Scientist: The target is a helix-turn-helix domain-containing protein from Streptomycetaceae, possibly just one domain of it: MPRTQQSPAQFVASGDWPDVELAEDAPPEAVVGLAFVLRLRGELAERSWSARELGRQAGVAHTTINRLLAGEVLPDVATIVRLEVALRIDLYPAGLWAELADKGE

The starting binder is a nanobody, numbered sequentially along the chain rather than by an antibody scheme: QVKLEESGGGLVQAGRSLRLSCAASEHTSLVRDMGWFRQAPGKERESVAVIRTFSGSTSYADSVKGRFTISRDNAKKTLYLQMNSLKPEDTAVYYCAAKFLFRSYWSSWGQGTQVTVSS

Predicted complex (target, then binder):
């Protein structure tokens, strides 16, 4: 798979990342990636944490966090776990099948 | 799909207050915006107040600014509209609505609750 197919930001139809509307045909993982970024950005703002501070707390390189926040990549499972444990919140949207399985209907 | 159920409407004297509630079912993790809309007899449905679920940012129709406040209880998944200094012009059916990250339009609507403001 080309690396760019894992980039949620490539499916933006309008707006300025992450305050955007995705293309109608955006794949499910792009929708999830956007939701993840919105929750992470909100939590960092609430705590007044930088990507570097989060990286120190979670054991994740701040450059990885910056790329996630920019919508350039999707987080892998290990990264999701480390961030959620450090922040004590859910970043990965629960119950996705109930919201996404009917997306095209 | 999110199910929305409004409550708190009724008959109220001008100058008084009401608080509307909207209970959202499960499946809200991809909801981008929630909002209150209203439709008065013979008029088009209009946006009243909107809250961006991930940031808490709010916006209001000019006719209600300073009088109405939208808020959300994330833990209870409940949306509120505090309506102060009510006027007869606020008489309408009020609707709760949700917009998902993957939709460009408001796709989920409650049944509506009647608010009647008498002079």
């Amino acid at each position: 798979m080309p690396r760019t197919q894992q980039s949620p930001a490539q499916f933006v139809a309008s707006g300025d990342w992450p305050d955007v509307e995705l293309a109608e045909d955006a794949p499910p993982e792009a929708v999830v990636g956007l939701a993840f970024v919105l929750r992470l950005r909100g939590e960092l703002a609430e705590r007044s944490w930088s990507a570097r501070e989060l990286g120190r707390q979670a054991g994740v390189a701040h450059t990885t966090i910056n790329r996630l926040l920019a919508g350039e990549v999707l987080p892998d499972v290990a990264t999701i776990v480390r961030l959620e444990v450090a922040l004590r919140i859910d970043l990965y949207p629960a119950g996705l099948w109930a919201e996404l399985a009917d997306k095209g209907e | 799909q999110v199910k929305l159920e409004e409550s708190g409407g009724g008959l109220v004297q001008a100058g008084r207050s009401l608080r509307l509630s909207c209970a959202a079912s499960e499946h809200t993790s991809l909801v981008r915006d929630m909002g209150w809309f209203r439709q008065a007899p013979g008029k088009e449905r209009e946006s009243v107040a909107v809250i961006r679920t991930f940031s808490g940012s709010t916006s209001y129709a000019d006719s209600v600014k300073g009088r109405f406040t939208i808020s959300r209880d994330n833990a209870k998944k409940t949306l509120y509209l505090q309506m102060n200094s009510l006027k007869p012009e606020d008489t309408a059916v009020y609707y709760c609505a949700a917009k998902f990250l993957f939709r460009s339009y408001w796709s989920s609507w409650g049944q509506g609750t009647q608010v009647t403001v008498s002079s």

What does the site look like?

Colleague: The structures and binding effects all come from in silico modelling of the interface, not from measurement. The target offers a hydrophobic patch formed by helical residues V31, L34, A35, L38, L96 and L100. Nearby are the acidic E99, a loop carrying D19 and E21, and another containing P93 and A94.

The nanobody meets the patch with L30 from CDR1, F54 from CDR2, and L101 and F102 from CDR3. Its R32 and R52 form salt bridges with the target's E21 and D19, respectively, while its R103 hydrogen-bonds to the backbone of the target's K103.

Scientist: What happens with T28R, in CDR1?

Colleague: It comes out behind the starting design in the prediction. T28 only grazes the target's E99, and the arginine finds no lasting partner. The nanobody also settles differently. Its R32, R52 and F102 gain some packing, but its H27 leaves the target's A98, and its S29 loses both P93 and a hydrogen bond to the A94 backbone. A positive charge near a glutamate does not guarantee a salt bridge. The starting design remains the current lead.

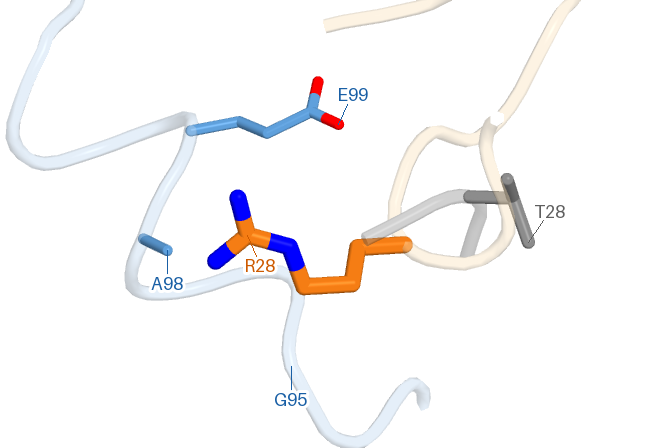
T28R with the target's G95, A98 and E99, showing the old side chain in gray, the new one in orange and target residues in blue. In every panel, a dashed line is a polar contact in that particular model; a bond that most other predictions lack is treated as absent in the text.

Scientist: And R32N, further along that loop?

Colleague: Predicted affinity falls sharply. R32 hydrogen-bonds to the backbone of the target's V20 as well as pairing with E21. Asparagine is shorter and uncharged, but the modelled complex is too uncertain to say what it does in arginine's place. The mutation is dropped.

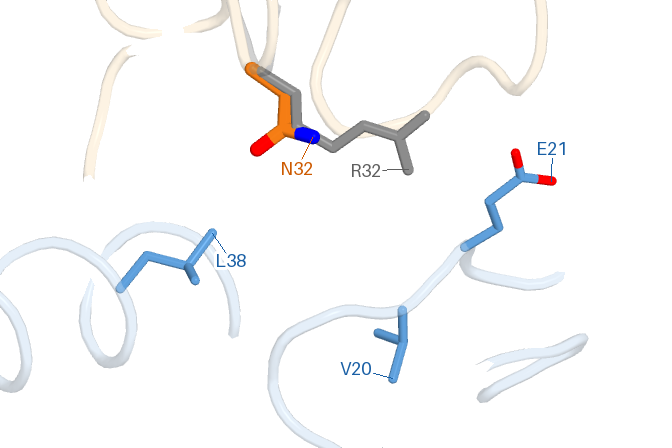
R32N, with the variant laid onto the earlier design's pose, near the target's V20, E21 and L38.

Scientist: What about serine there, R32S?

Colleague: That finishes about level with the current lead in silico. Serine keeps neither the V20 hydrogen bond nor the E21 salt bridge, and the nanobody's R52 loses its salt bridge to D19 too. So losing arginine's charge cannot by itself account for the asparagine result, and the contacts don't explain why serine is tolerated. R32 stays.

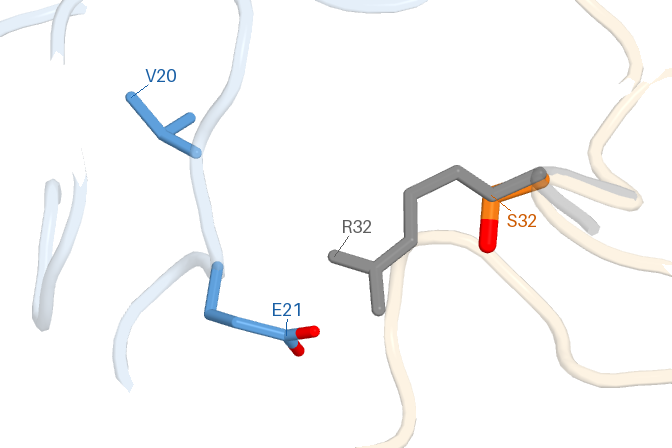
R32S beside the target's V20 and E21.

Scientist: Moving to CDR3, how does L101F do?

Colleague: It is predicted to bind better. Leucine rests against the target's L34, A35 and L38. Phenylalanine keeps all three, extends to L22 and V31, and forms a backbone-to-backbone hydrogen bond with L22. The larger ring probably fills this hydrophobic surface more completely.

The nanobody shifts as well. Its Q1 backbone now bonds to the target's E99, its R32 bonds to the D19 backbone, and its H27 trades A98 for G95, while its S29 loses P93 and A94. The L101F design becomes the current lead.

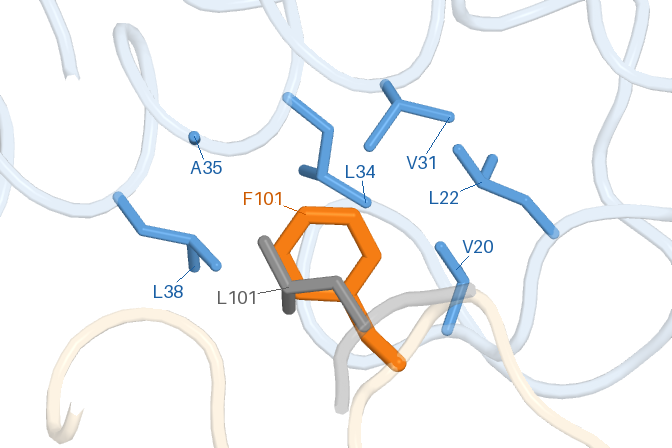
L101F among the target's V20, L22, V31, L34, A35 and L38.

Scientist: With that in place, what does L30W do in CDR1?

Colleague: Predicted affinity rises. In the current lead, L30 lies against only the target's L96. Tryptophan holds that contact and spreads over P93 and G95. A broad, flat ring suits a proline and the exposed backbone of a glycine, which may explain the gain.

Around it, the nanobody's S29 comes against the target's R39, and the backbone hydrogen bond to E99 passes from Q1 to V2, with Q1 now leaning on E99. H27 loses G95 and F102 loses E99. This mutation is carried forward, so the current lead has both W30 and F101.

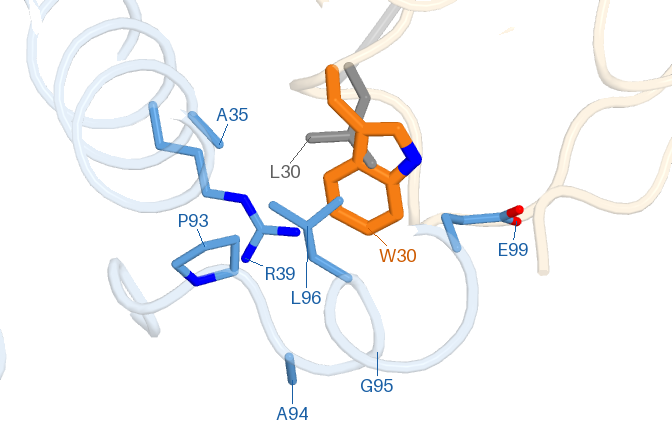
L30W with the target's A35, R39, P93, A94, G95, L96 and E99.

Scientist: Suppose the next step is F101L, keeping the tryptophan.

Colleague: That underperforms by a wide margin in silico. Leucine still covers the target's L34, A35 and L38, but gives up V31 and L22, including the backbone hydrogen bond. The nanobody's V2 bond to E99 and its S29 contact with R39 also disappear. W30 evidently cannot stand in for the ring at 101, so F101 is kept.

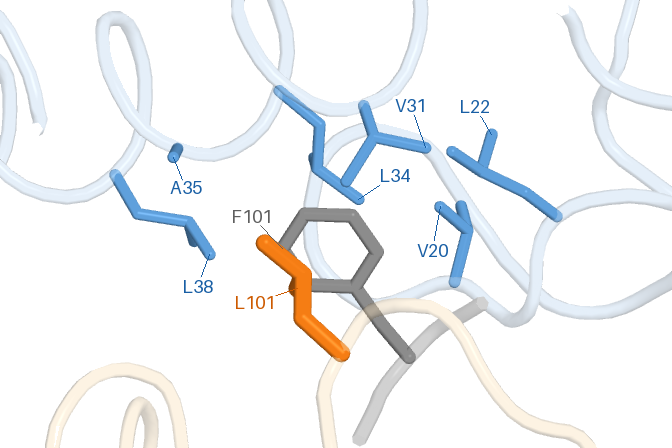
F101L against the target's V20, L22, V31, L34, A35 and L38.

Scientist: How about R103Y, in CDR3?

Colleague: It comes out far behind in the prediction. In the current lead, R103 hydrogen-bonds to the backbone of the target's E99 and D102. Tyrosine makes neither bond and lies against the target's K103 instead. The nanobody's Q1 and V2 also lose E99, and its S29 loses R39. Arginine can donate hydrogen bonds to several backbone carbonyls at once, and aromatic packing seems a poor substitute here. The lead keeps R103.

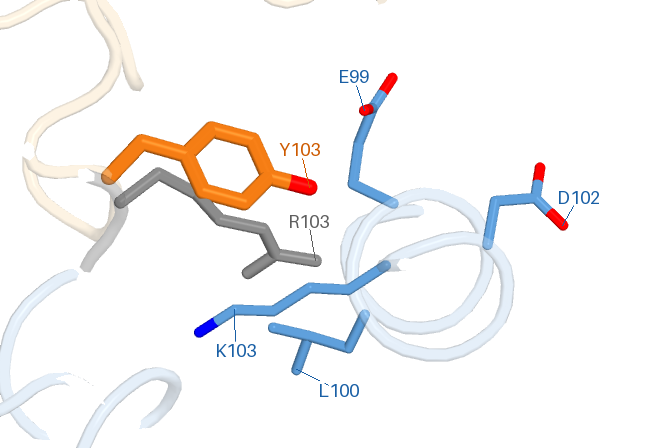
R103Y near the target's E99, L100, D102 and K103.

Scientist: Back in CDR1, what comes of H27E?

Colleague: Predicted affinity is essentially unchanged. Histidine only brushes the target's R39, and glutamate does the same, forming no salt bridge despite its opposite charge. The nanobody's W30 adds a contact with E99, to no evident benefit. Position 27 looks peripheral in this pose, and the mutation is not adopted.

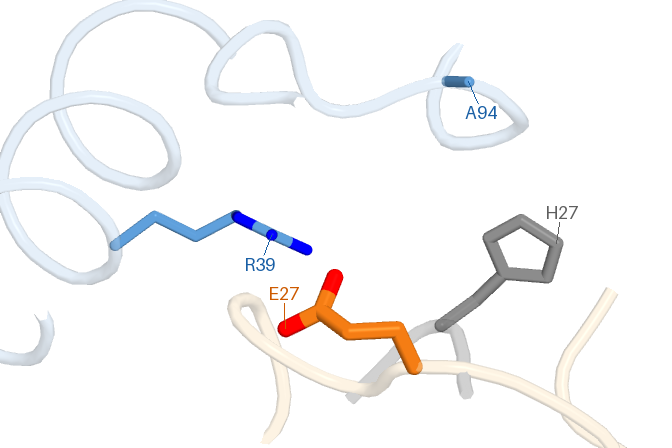
H27E alongside the target's R39 and A94.

Scientist: And R52K, in CDR2?

Colleague: The variant is predicted to bind much worse. R52 lies along the target's D19 and forms a salt bridge with it, whereas lysine hardly reaches that residue. The nanobody's R32 loses its bond to the D19 backbone, and Q1 and V2 lose E99, although R103 gains a salt bridge there. Since the charge is preserved, the likely difference is arginine's reach and its flat guanidinium group, which fits a carboxylate well. R52 stays.

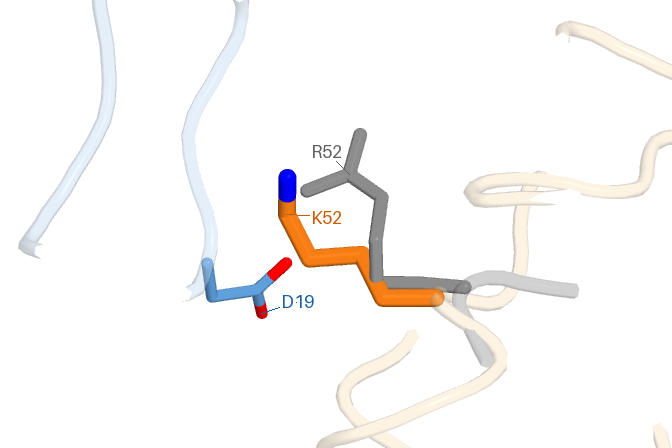
R52K next to the target's D19.

Scientist: What does R52N give?

Colleague: A steep drop in predicted affinity. No reliable arrangement of the complex emerges, so I can't describe new contacts. Asparagine has neither the length nor the charge to reproduce arginine's salt bridge with the target's D19, which is a plausible cause. The current lead stands.

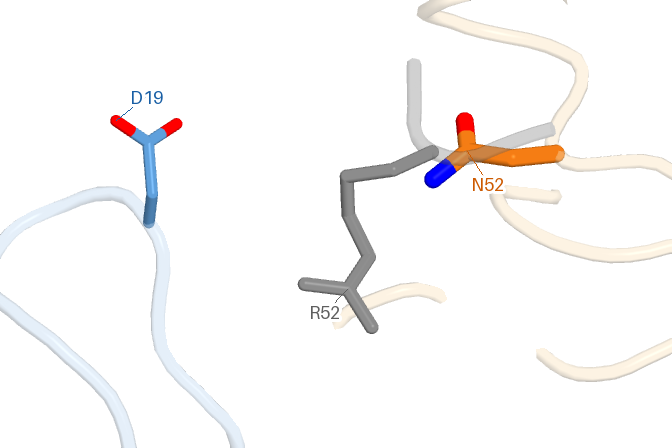
R52N with the target's D19.

Scientist: How does Y105H fare, in CDR3?

Colleague: The prediction shows no real difference. Y105 only skims the target's K103 and G104, and histidine makes no consistent contact. There seems to be little interaction to lose at this edge of the site. With nothing gained, tyrosine remains.

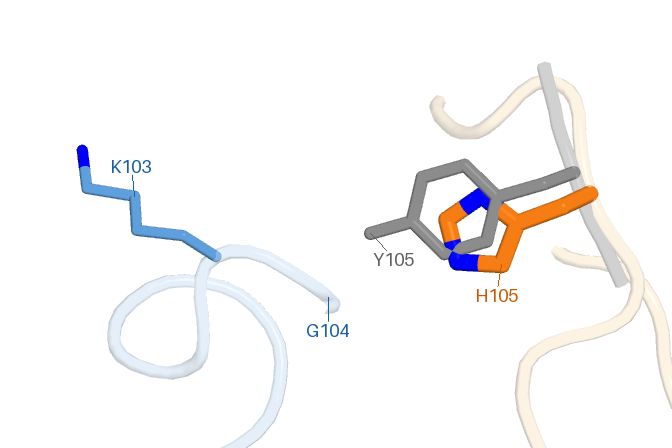
Y105H near the target's K103 and G104.

Scientist: What about F102Y, in the same loop?

Colleague: It underperforms badly in silico. The nanobody's F102 nestles against the target's V31, L96 and L100. Tyrosine retains V31 and L96, but exchanges L100 for E99. V2 loses its bond to E99, and S29 loses its packing and hydrogen bond with R39. The only addition is a hydroxyl, so my inference is that this hydrophobic spot accommodates a polar group poorly. F102 is retained.

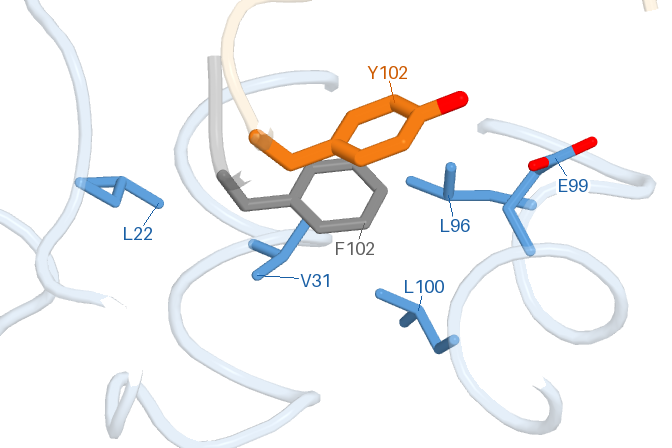
F102Y among the target's L22, V31, L96, E99 and L100.

Scientist: Returning to CDR2, what happens with R52G?

Colleague: Predicted affinity falls a long way, and the model cannot place the nanobody with any certainty. Glycine has no side chain to offer the target's D19 and may also loosen the loop. Together with lysine and asparagine, this suggests the position needs arginine specifically. The lead is unchanged.

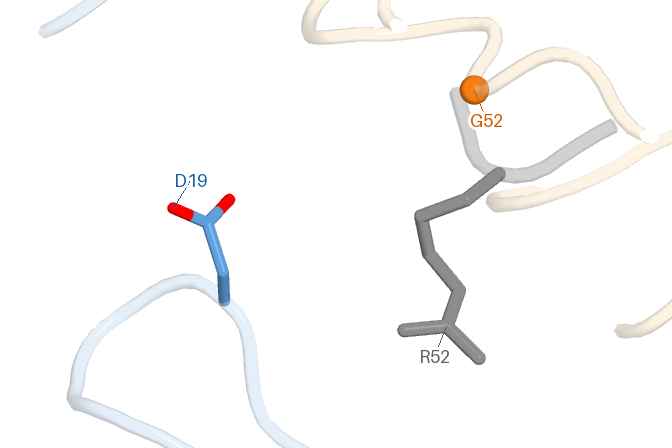
R52G beside the target's D19.

Scientist: And F102N, in CDR3?

Colleague: That lands far behind the current lead in the prediction. The modelled pose is not trustworthy enough to read contacts from. A small polar amide would be a poor replacement for the ring against the target's V31, L96 and L100. As with tyrosine, the result fits a preference for a fully nonpolar side chain, and F102 stays.

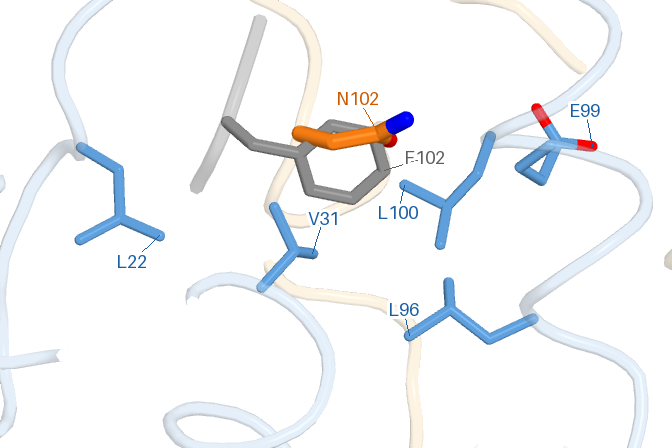
F102N with the target's L22, V31, L96, E99 and L100.

Scientist: What does R103S do next door?

Colleague: It is predicted to bind far more weakly. Arginine's bonds to the backbone of the target's E99 and D102 vanish, and serine finds no stable partner. The nanobody's S55 gains a hydrogen bond to D19, but R32 loses the D19 backbone, and Q1 and V2 lose E99. Both a large and a small replacement now lack those arginine bonds, which points to the bonds mattering more than bulk. R103 is kept.

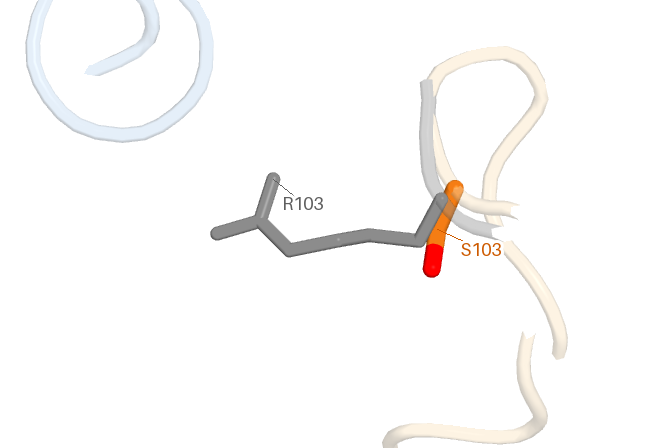
R103S, with the old binder laid onto the new pose and no target residue close enough to be drawn.

Scientist: How does Y105V turn out?

Colleague: It performs about the same in silico. Valine gives up tyrosine's faint contact with the target's K103 and G104, and the nanobody's R103 loses its bond to the D102 backbone. That one bond therefore seems dispensable, and position 105 again appears tolerant. The mutation is not carried forward.

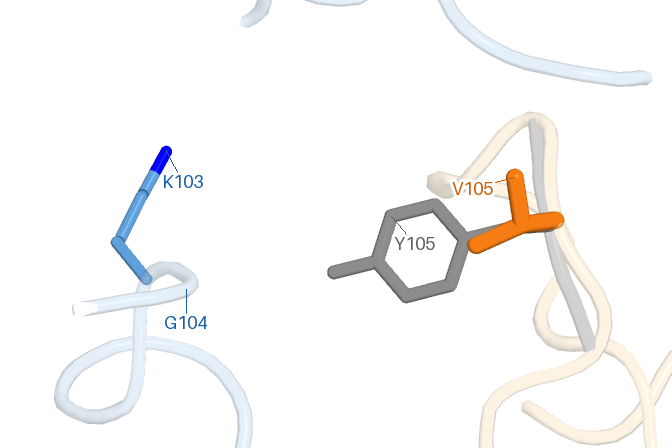
Y105V close to the target's K103 and G104.

Scientist: Which design is best overall, then?

Colleague: The one carrying L30W and L101F. It comes out far ahead of the start in the prediction, and its interface is modelled with confidence. Its sequence is: QVKLEESGGGLVQAGRSLRLSCAASEHTSWVRDMGWFRQAPGKERESVAVIRTFSGSTSYADSVKGRFTISRDNAKKTLYLQMNSLKPEDTAVYYCAAKFFFRSYWSSWGQGTQVTVSS

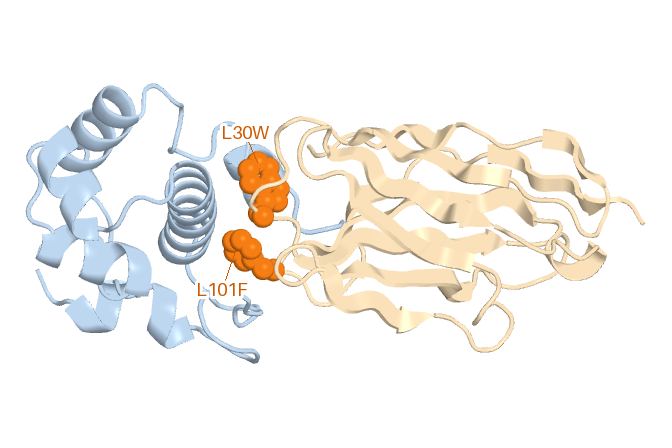
The whole final complex, with the target in pale blue, the binder in pale orange and the side chains that differ from the start as orange spheres.

Scientist: So what does this target want from a binder?

Colleague: The predictions favor broad aromatic coverage of its hydrophobic surface. That means phenylalanine at binder position 101, spanning the target's L22, V31, L34, A35 and L38, phenylalanine at 102 against V31, L96 and L100, and tryptophan at 30 over P93, G95 and L96. Around that core they favor two arginines, R52 pairing with the target's D19 and R103 bonding to its backbone around E99.

The binder's R32 also engages the D19 to E21 loop, though its role is less clear: in the starting design, serine is tolerated and asparagine is not. Positions 27 and 105 make little predicted difference with the residues tried. The predictions argue against shrinking 101 to leucine, adding polarity at 102, putting arginine at 28, and replacing R103 or R52, the latter even with lysine.